Target, the bacterial ribosomal silencing factor RsfS: MKNVKNTLNSKHMLSTISNLLSEHHAINITTIDVKQTTSFTDFMLICEGTSQRHIEALVDELIKSPLITVRNKSQNKCKDDLWMVVDCLDVVVHIMHKDARHHYQLEKLWEPI

Starting nanobody: QVQLQESGGGLVQPGGSLRLSCAASGFKSFLYVMGWFRQAPGKEREFVAASTTVLGRTNYADSVKGRFTISTDNAKNTVYLQMNSLNSGDTAVYYCAAGAYNRVRSDDAESYKYWGQGTQVTVSS

Co-folded model of the target and the binder:
């Protein structure tokens, strides 16, 4: 049960995060509104980094930005160095190598069969 | 193939404690929600608690807040429900449930795709 006030803030946060990732050359940024399907966040943001180092750099930019609130900054690795998750409260950011994105197909987790 | 296996149920006196476990296997992704529901005889299944495995976010039914604690193993394959200050109203079959974090509404049983077989908790005077 989400607060309407938090919903408006989450769109602003989504824009801030998207702009930061784009400025640092994240690839194929996709945002998905999940407010109607889950109670745990408002948006998924899925993007690609070109290498392990690029993915780590994108995570570091999110963590160090004074405009972005990040929860549990020390535990962002999901599987290995090719997929990192950053919990920005109402936006959950997935930064993946192209191969990991193809393998896990996170976009399909909420698609109808 | 996803499987959920509950354990830790049993008979306990009022005011006592039990710890339930649910071991998960077969998930392709570790981004899922694990939750606990319970069903007393003649009643509908009701939400107890849920947790995201990676994000560490929790939700509790009002009837158990402050008495029950949900937690996860560092390996993220097992969820626990620590139940303290048990009373007769807590007697039920407890079910572990799971689903994708982007599809689960914590208190909505229909949003959870996978279910365990249940473990009995009995609080007897």
């Amino acid at each position: 049960m989400k607060n309407v006030k938090n919903t408006l803030n989450s769109k602003h946060m989504l824009s801030t995060i998207s702009n930061l990732l784009s400025e640092h050359h994240a690839i194929n940024i996709t945002t998905i509104d999940v407010k109607q399907t889950t109670s745990f966040t408002d948006f998924m943001l899925i993007c690609e980094g070109t290498s392990q180092r690029h993915i780590e750099a994108l995570v570091d930019e999110l963590i160090k930005s004074p405009l972005i609130t990040v929860r549990n900054k020390s535990q962002n690795k999901c599987k290995d160095d090719l997929w990192m998750v950053v919990d920005c409260l109402d936006v959950v950011v997935h930064i993946m190598h192209k191969d990991a994105r193809h393998h896990y197909q996170l976009e399909k987790l909420w698609e109808p069969i | 193939q996803v499987q959920l296996q509950e354990s830790g149920g049993g008979l306990v006196q009022p005011g006592g404690s039990l710890r339930l476990s649910c071991a998960a296997s077969g998930f392709k992704s570790f981004l899922y929600v694990m939750g606990w529901f319970r069903q007393a005889p003649g009643k509908e299944r009701e939400f107890v608690a849920a947790s995201t495995t990676v994000l560490g976010r929790t939700n509790y039914a009002d009837s158990v807040k402050g008495r029950f604690t949900i937690s996860t193993d560092n390996a993220k394959n097992t969820v626990y429900l620590q139940m303290n200050s048990l009373n007769s109203g807590d007697t039920a079959v407890y079910y572990c449930a799971a689903g994708a974090y982007n599809r689960v509404r914590s208190d909505d049983a229909e949003s959870y795709k996978y279910w365990g077989q249940g473990t009995q908790v009995t609080v007897s005077s």

The site spans the target's Q36–F40 loop, strand residues including M44, D87 and H94, and helical L109 and W110. The binder's CDR3 follows that loop, CDR2 meets target R71 and D87, and CDR1 lies near target C78 and W83.

Numbering is sequential along each chain, without an antibody scheme. Substitutions belong to the binder, and the residues they touch to the target. Structures and outcomes are computed, not measured, with each effect resting on a predicted interface's score. Each candidate is compared with the parent, the best design so far.

Problem: L31 rests on target W83, while R105 touches T38 and hydrogen-bonds to the Q36 backbone. What does L31F/R105T do?

Solution: The predicted loss is large, and the parent stays. Without a reliable pose, contacts cannot tell us which substitution is responsible.

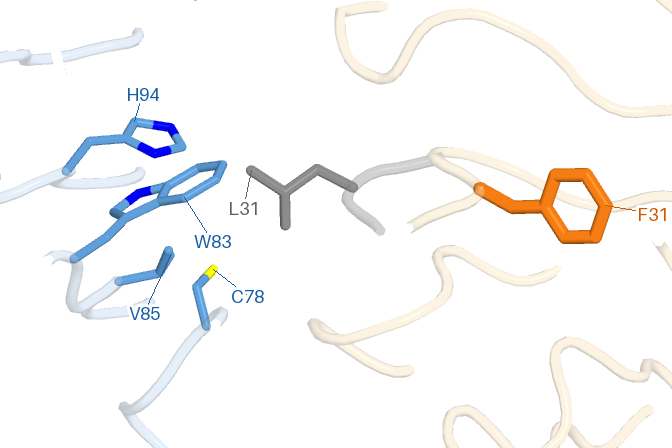
L31F overlaid on the parent's pose near target W83 and H94, with the old side chain gray, the new orange and target residues blue. Only one of the repeated predictions is pictured each time, with dashes for its possible hydrogen bonds; the text counts only contacts that most of the models share.

Problem: N102 lies against target L109 and W110, its backbone hydrogen-bonded to T37. How does N102W fare?

Solution: Predicted affinity increases, making this candidate the parent. Tryptophan keeps the backbone bond and meets M44, L106 and L109; its broad ring probably suits this hydrophobic patch better than a small amide.

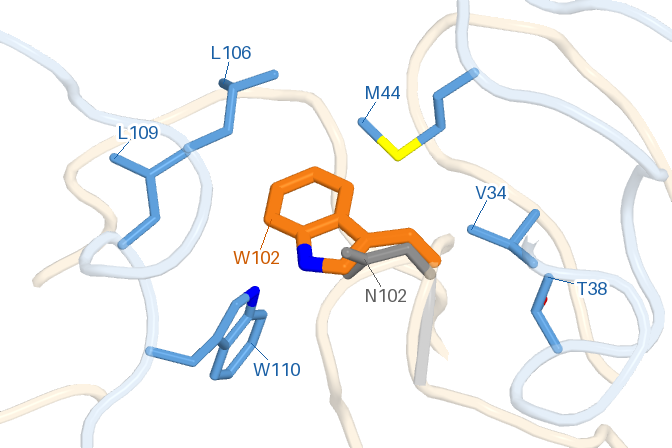
N102W beside target M44, L106, L109 and W110.

Problem: F30 contacts target C78, and V54 grazes N72 and N76. What about F30P/V54I?

Solution: The pair is predicted to be beneficial and is kept. P30 retains C78, I54 skims K77 and C78, and binder S29 and L31 gain target W83 and H94, respectively. Proline may reshape CDR1, but neither substitution is isolated.

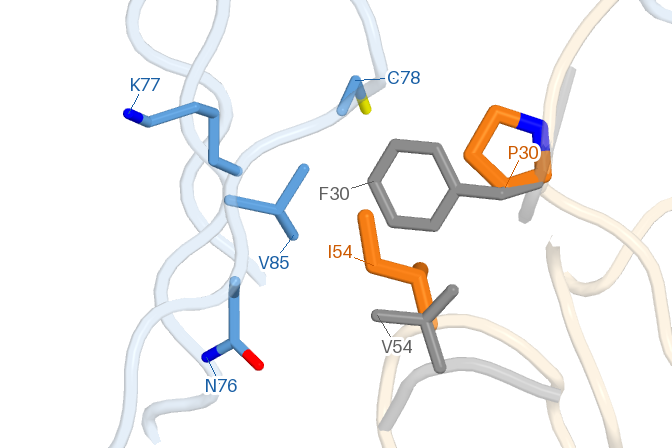
F30P/V54I near target N76, K77, C78 and V85.

Problem: The backbone of S106 hydrogen-bonds to target S39. Does S106V matter?

Solution: It is predicted to be neutral and is set aside. Valine preserves the bond and adds contact with F40, apparently too little to count here.

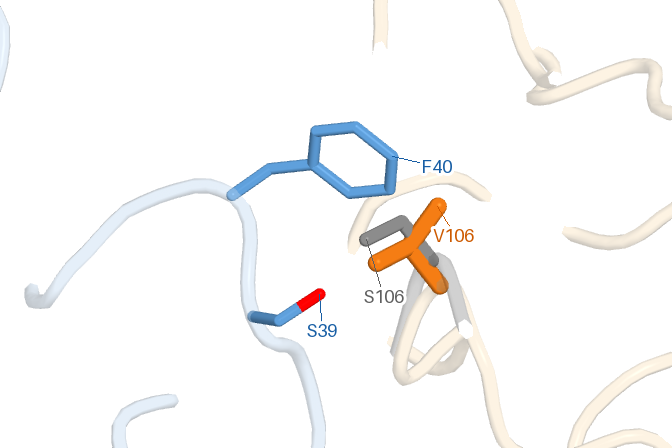
S106V with target S39 and F40.

Problem: T52 leans on target F40. What follows from T52V?

Solution: Predicted affinity hardly moves, so the parent stands. The similarly shaped valine also touches F40, suggesting that the hydroxyl contributes little.

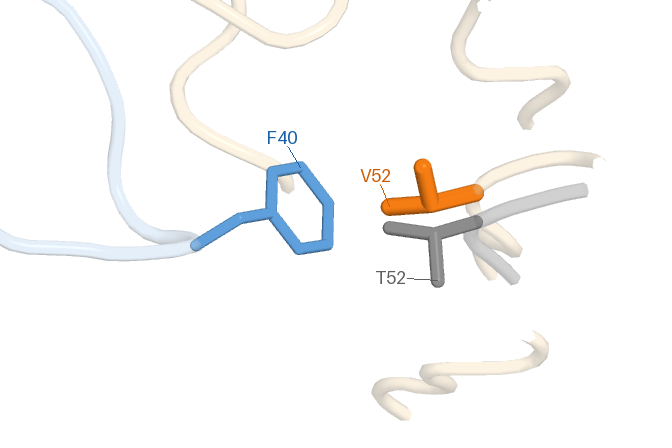
T52V beside target F40.

Problem: K28 only brushes target Y104. What would you expect from K28R?

Solution: The candidate is about level by the score and is not kept. Arginine offers the same charge and glancing contact, which probably explains the tie.

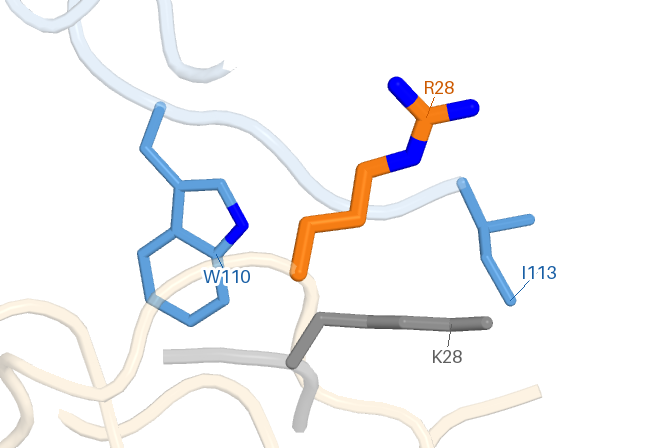
K28R with target W110 and I113.

Problem: L31 now touches target W83, H94 and L106, A100 has no lasting partner, and S106 bonds to S39. How does L31G/A100P/S106V compare?

Solution: It is superior by the score and becomes the parent. Neither G31 nor P100 holds a steady contact, but V106 meets target F40, as binder L55 and Y101 now do. Since S106V alone was neutral, altered loop shape is a plausible cause, though the credit cannot be divided.

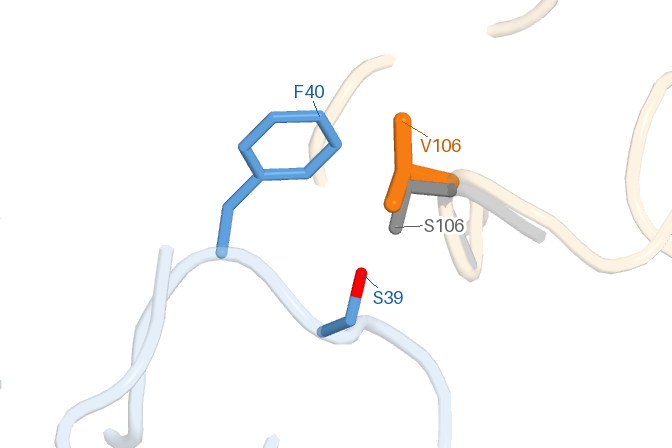
S106V near target S39 and F40.

Problem: Backbone hydrogen bonds join G56 to target R71, and V104 to T37, T38 and S39; V104 also touches F40. What happens with G56V/V104Y?

Solution: Predicted affinity decreases sharply, and the candidate is dropped. No dependable pose emerges. Either larger side chain might crowd a close backbone approach.

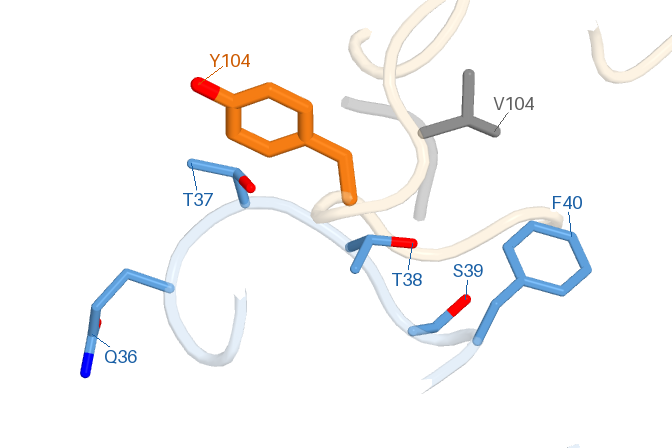
V104Y overlaid on the parent's pose along target Q36–F40.

Problem: K113 makes no persistent target contact. What does reversing its charge with K113E do?

Solution: There is no clear predicted change, and the parent remains. Glutamate finds no partner either, consistent with a position outside the interface.

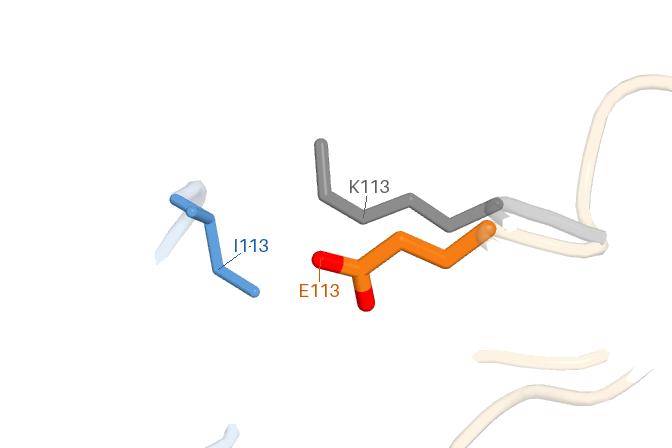
K113E with target I113.

Problem: R57 forms a salt bridge with target D87 and hydrogen-bonds to the F40 and L89 backbones. T52 grazes F40, and R103 skims T37, T38 and W110–P112. What of T52E/R57G/R103I?

Solution: It is predicted to diminish binding and is discarded. The binder docks differently, with E52 salt-bridged to target K79, the I103 backbone bonded to that lysine, and G57 disengaged. Losing the R57 anchor may permit the shift.

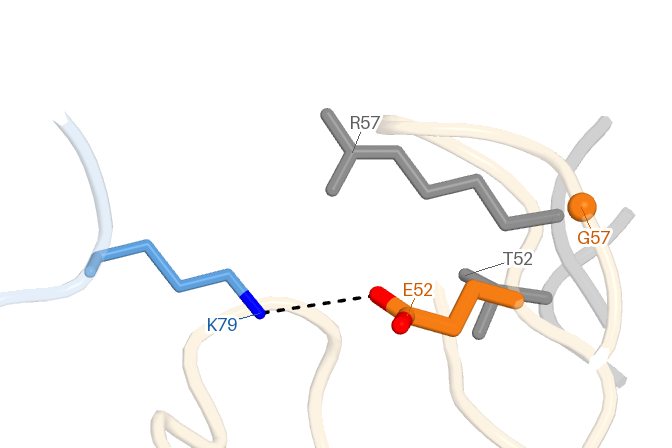
T52E/R57G near target K79, with the parent overlaid on the candidate's pose.

Problem: Y101 nestles among target F40, M44, V92 and H94, hydrogen-bonding to H94. R57 pairs with D87, and Y114 has no steady partner. How does R57K/Y101T/Y114F do?

Solution: It is far inferior by the score and is not retained. Its placement is uncertain, but disturbing two well-connected residues is a likely cause.

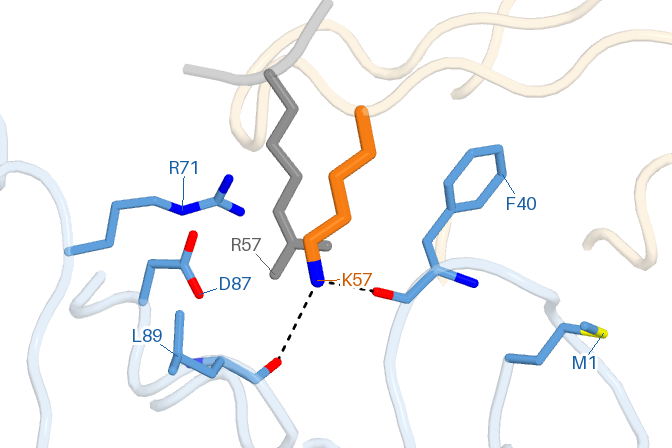
R57K near target F40, R71, D87 and L89.

Problem: Y101 offers its hydroxyl to target H94. What if Y101F removes only that group?

Solution: A large predicted loss leaves the parent in place. Phenylalanine keeps F40, V92 and the backbone bond to T38, but loses H94 and M44. The hydroxyl probably both supplies a bond and seats the ring.

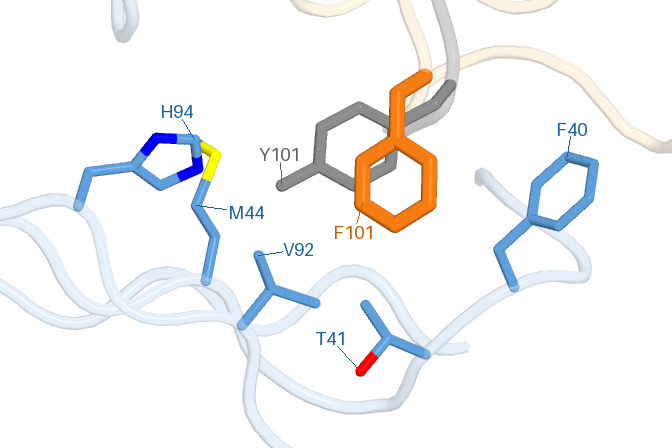
Y101F among target F40, M44, V92 and H94.

Problem: Y101 engages target H94, whereas K113 lacks a stable contact. What does Y101F/K113R give?

Solution: The pair is predicted to be strongly deleterious and is dropped. R113 stays unengaged and F101 again loses H94 and M44, so Y101F seems sufficient explanation.

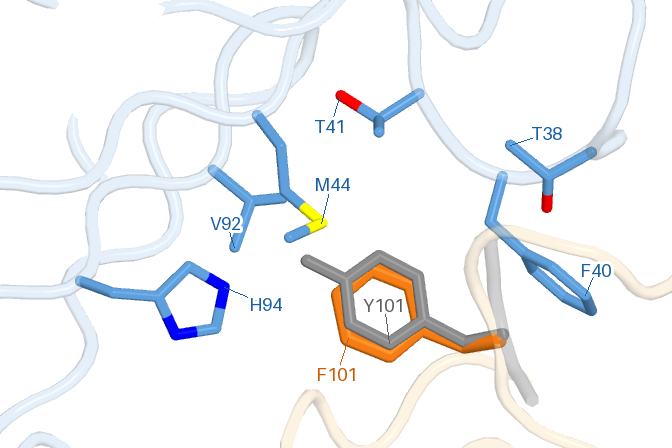
Y101F with target T38, F40, M44 and H94.

Problem: K28 lightly touches target Y104, and K113 holds no partner. Where does K28P/K113E land?

Solution: It is predicted to boost binding and is carried forward. P28 still only grazes Y104 and E113 remains free, but binder P30 now rests on target Y104. K113E alone was neutral, pointing to proline, which perhaps stiffens CDR1.

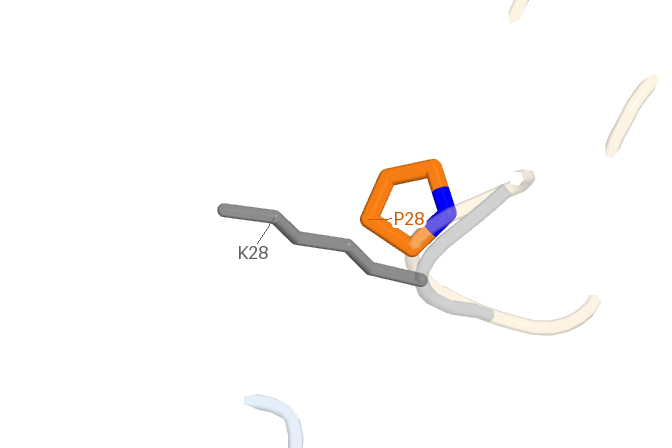
K28P, with no target residue close enough to draw.

Problem: The Y101 ring sits against target F40, M44, V92 and H94. How about Y101L?

Solution: Predicted affinity decreases steeply, so tyrosine stays. Leucine reaches F40 and M44 but neither V92 nor H94, suggesting that hydrophobicity alone is insufficient.

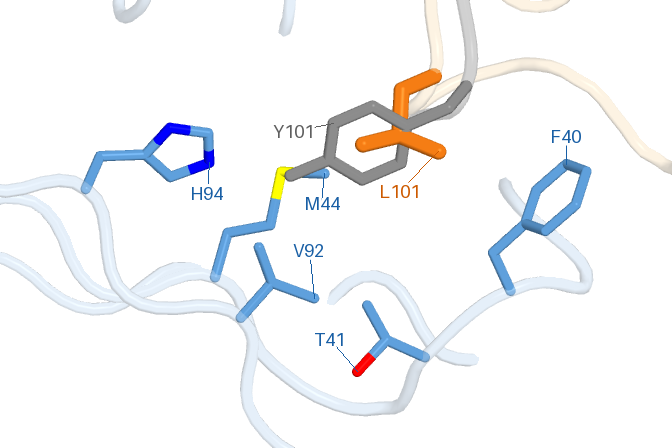
Y101L among target F40, M44, V92 and H94.

Problem: P28 brushes target Y104, Y101 bonds to H94, and R105 lies along T38 and S39. What results from P28Y/Y101N/R105K?

Solution: The candidate is rejected with a large predicted loss. It has no trustworthy pose; earlier results make Y101N the chief suspect without clearing the others.

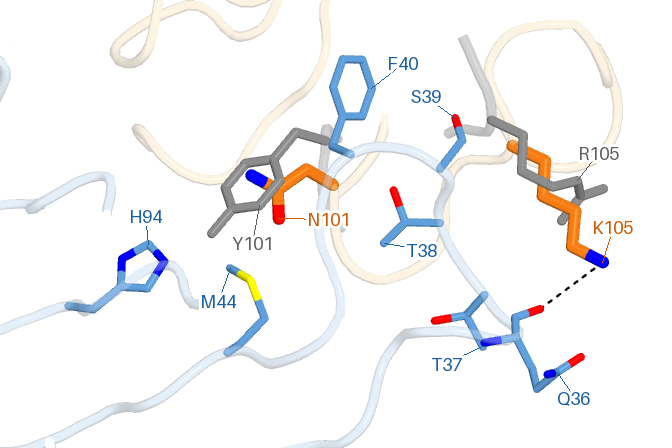
Y101N/R105K near target T38, S39, F40 and H94.

Problem: W102 covers target M44, L106, L109 and W110. What is the effect of W102D?

Solution: It is predicted to diminish binding greatly, and tryptophan remains. Aspartate gains a hydrogen bond to W110 but abandons both leucines. A small, charged group seems poorly matched to this nonpolar patch.

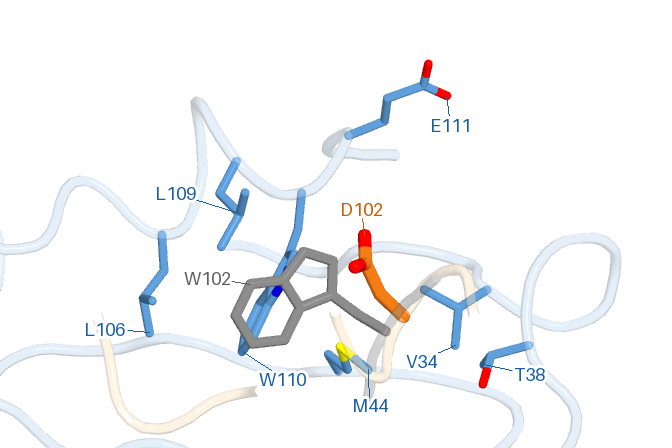
W102D beside target M44, L106, L109 and W110.

Problem: V104 touches target F40 while its backbone bonds to T37, T38 and S39. How does V104S compare?

Solution: It is inferior by the score and is not adopted. The backbone bonds survive, so the likely cost is the lost packing against F40.

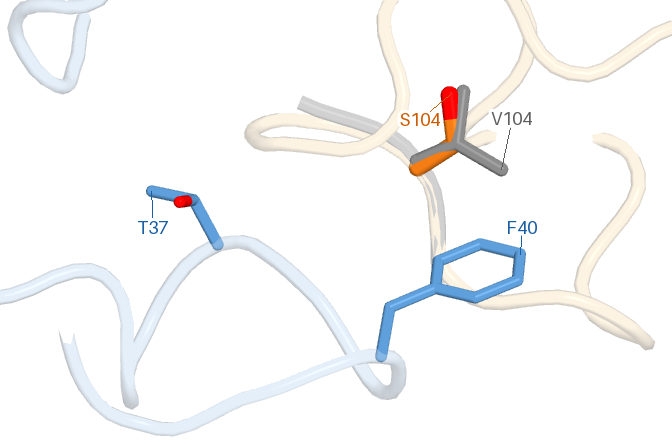
V104S with target T37 and F40.

Problem: R57 bonds to target D87 and the F40 and L89 backbones, yet sits near positively charged R71. What does R57M bring?

Solution: It brings a large predicted loss, and the parent holds. Methionine touches F40 and R71 but makes none of those polar bonds, and binder G56 loses its bond to R71. Arginine's network apparently outweighs any repulsion.

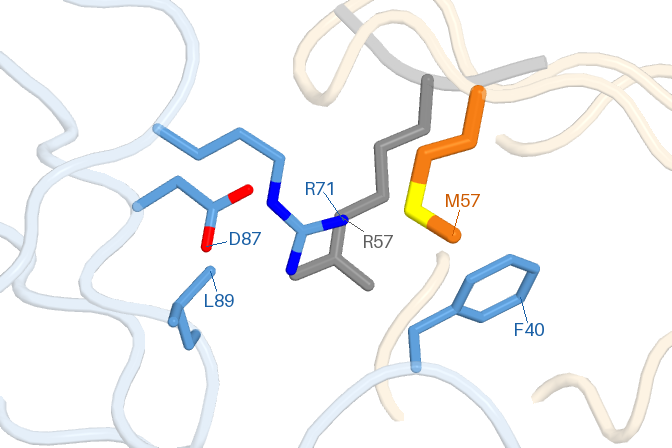
R57M among target F40, R71, D87 and L89.

The best design, far superior to the start by the score, carries K28P/F30P/L31G/V54I/A100P/N102W/S106V/K113E: QVQLQESGGGLVQPGGSLRLSCAASGFPSPGYVMGWFRQAPGKEREFVAASTTILGRTNYADSVKGRFTISTDNAKNTVYLQMNSLNSGDTAVYYCAAGPYWRVRVDDAESYEYWGQGTQVTVSS

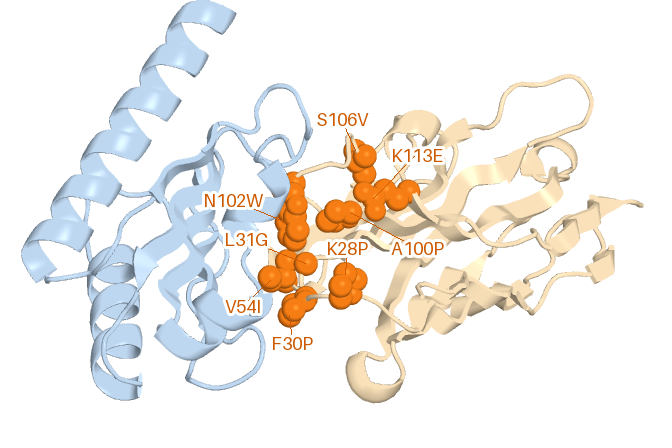
The final complex, with the target pale blue, the binder pale orange and substituted side chains as orange spheres.

So what does RsfS want? The predictions favor a CDR3 whose backbone hydrogen-bonds along target T37–S39, with tyrosine at binder position 101 to reach target H94, tryptophan at 102 to cover the hydrophobic patch, and valine at 104 against target F40. In CDR2 they favor arginine at 57, for its salt bridge to target D87 and its bonds to the target backbone.

Prolines at binder positions 28, 30 and 100 accompany predicted gains, always alongside other substitutions, while conservative swaps at 28 and 52 or charge reversal at 113 do little alone. The predictions argue against removing the binder's Y101 hydroxyl, putting small polar residues at 102 or 104, or trading the polar bonds of R57 for packing alone.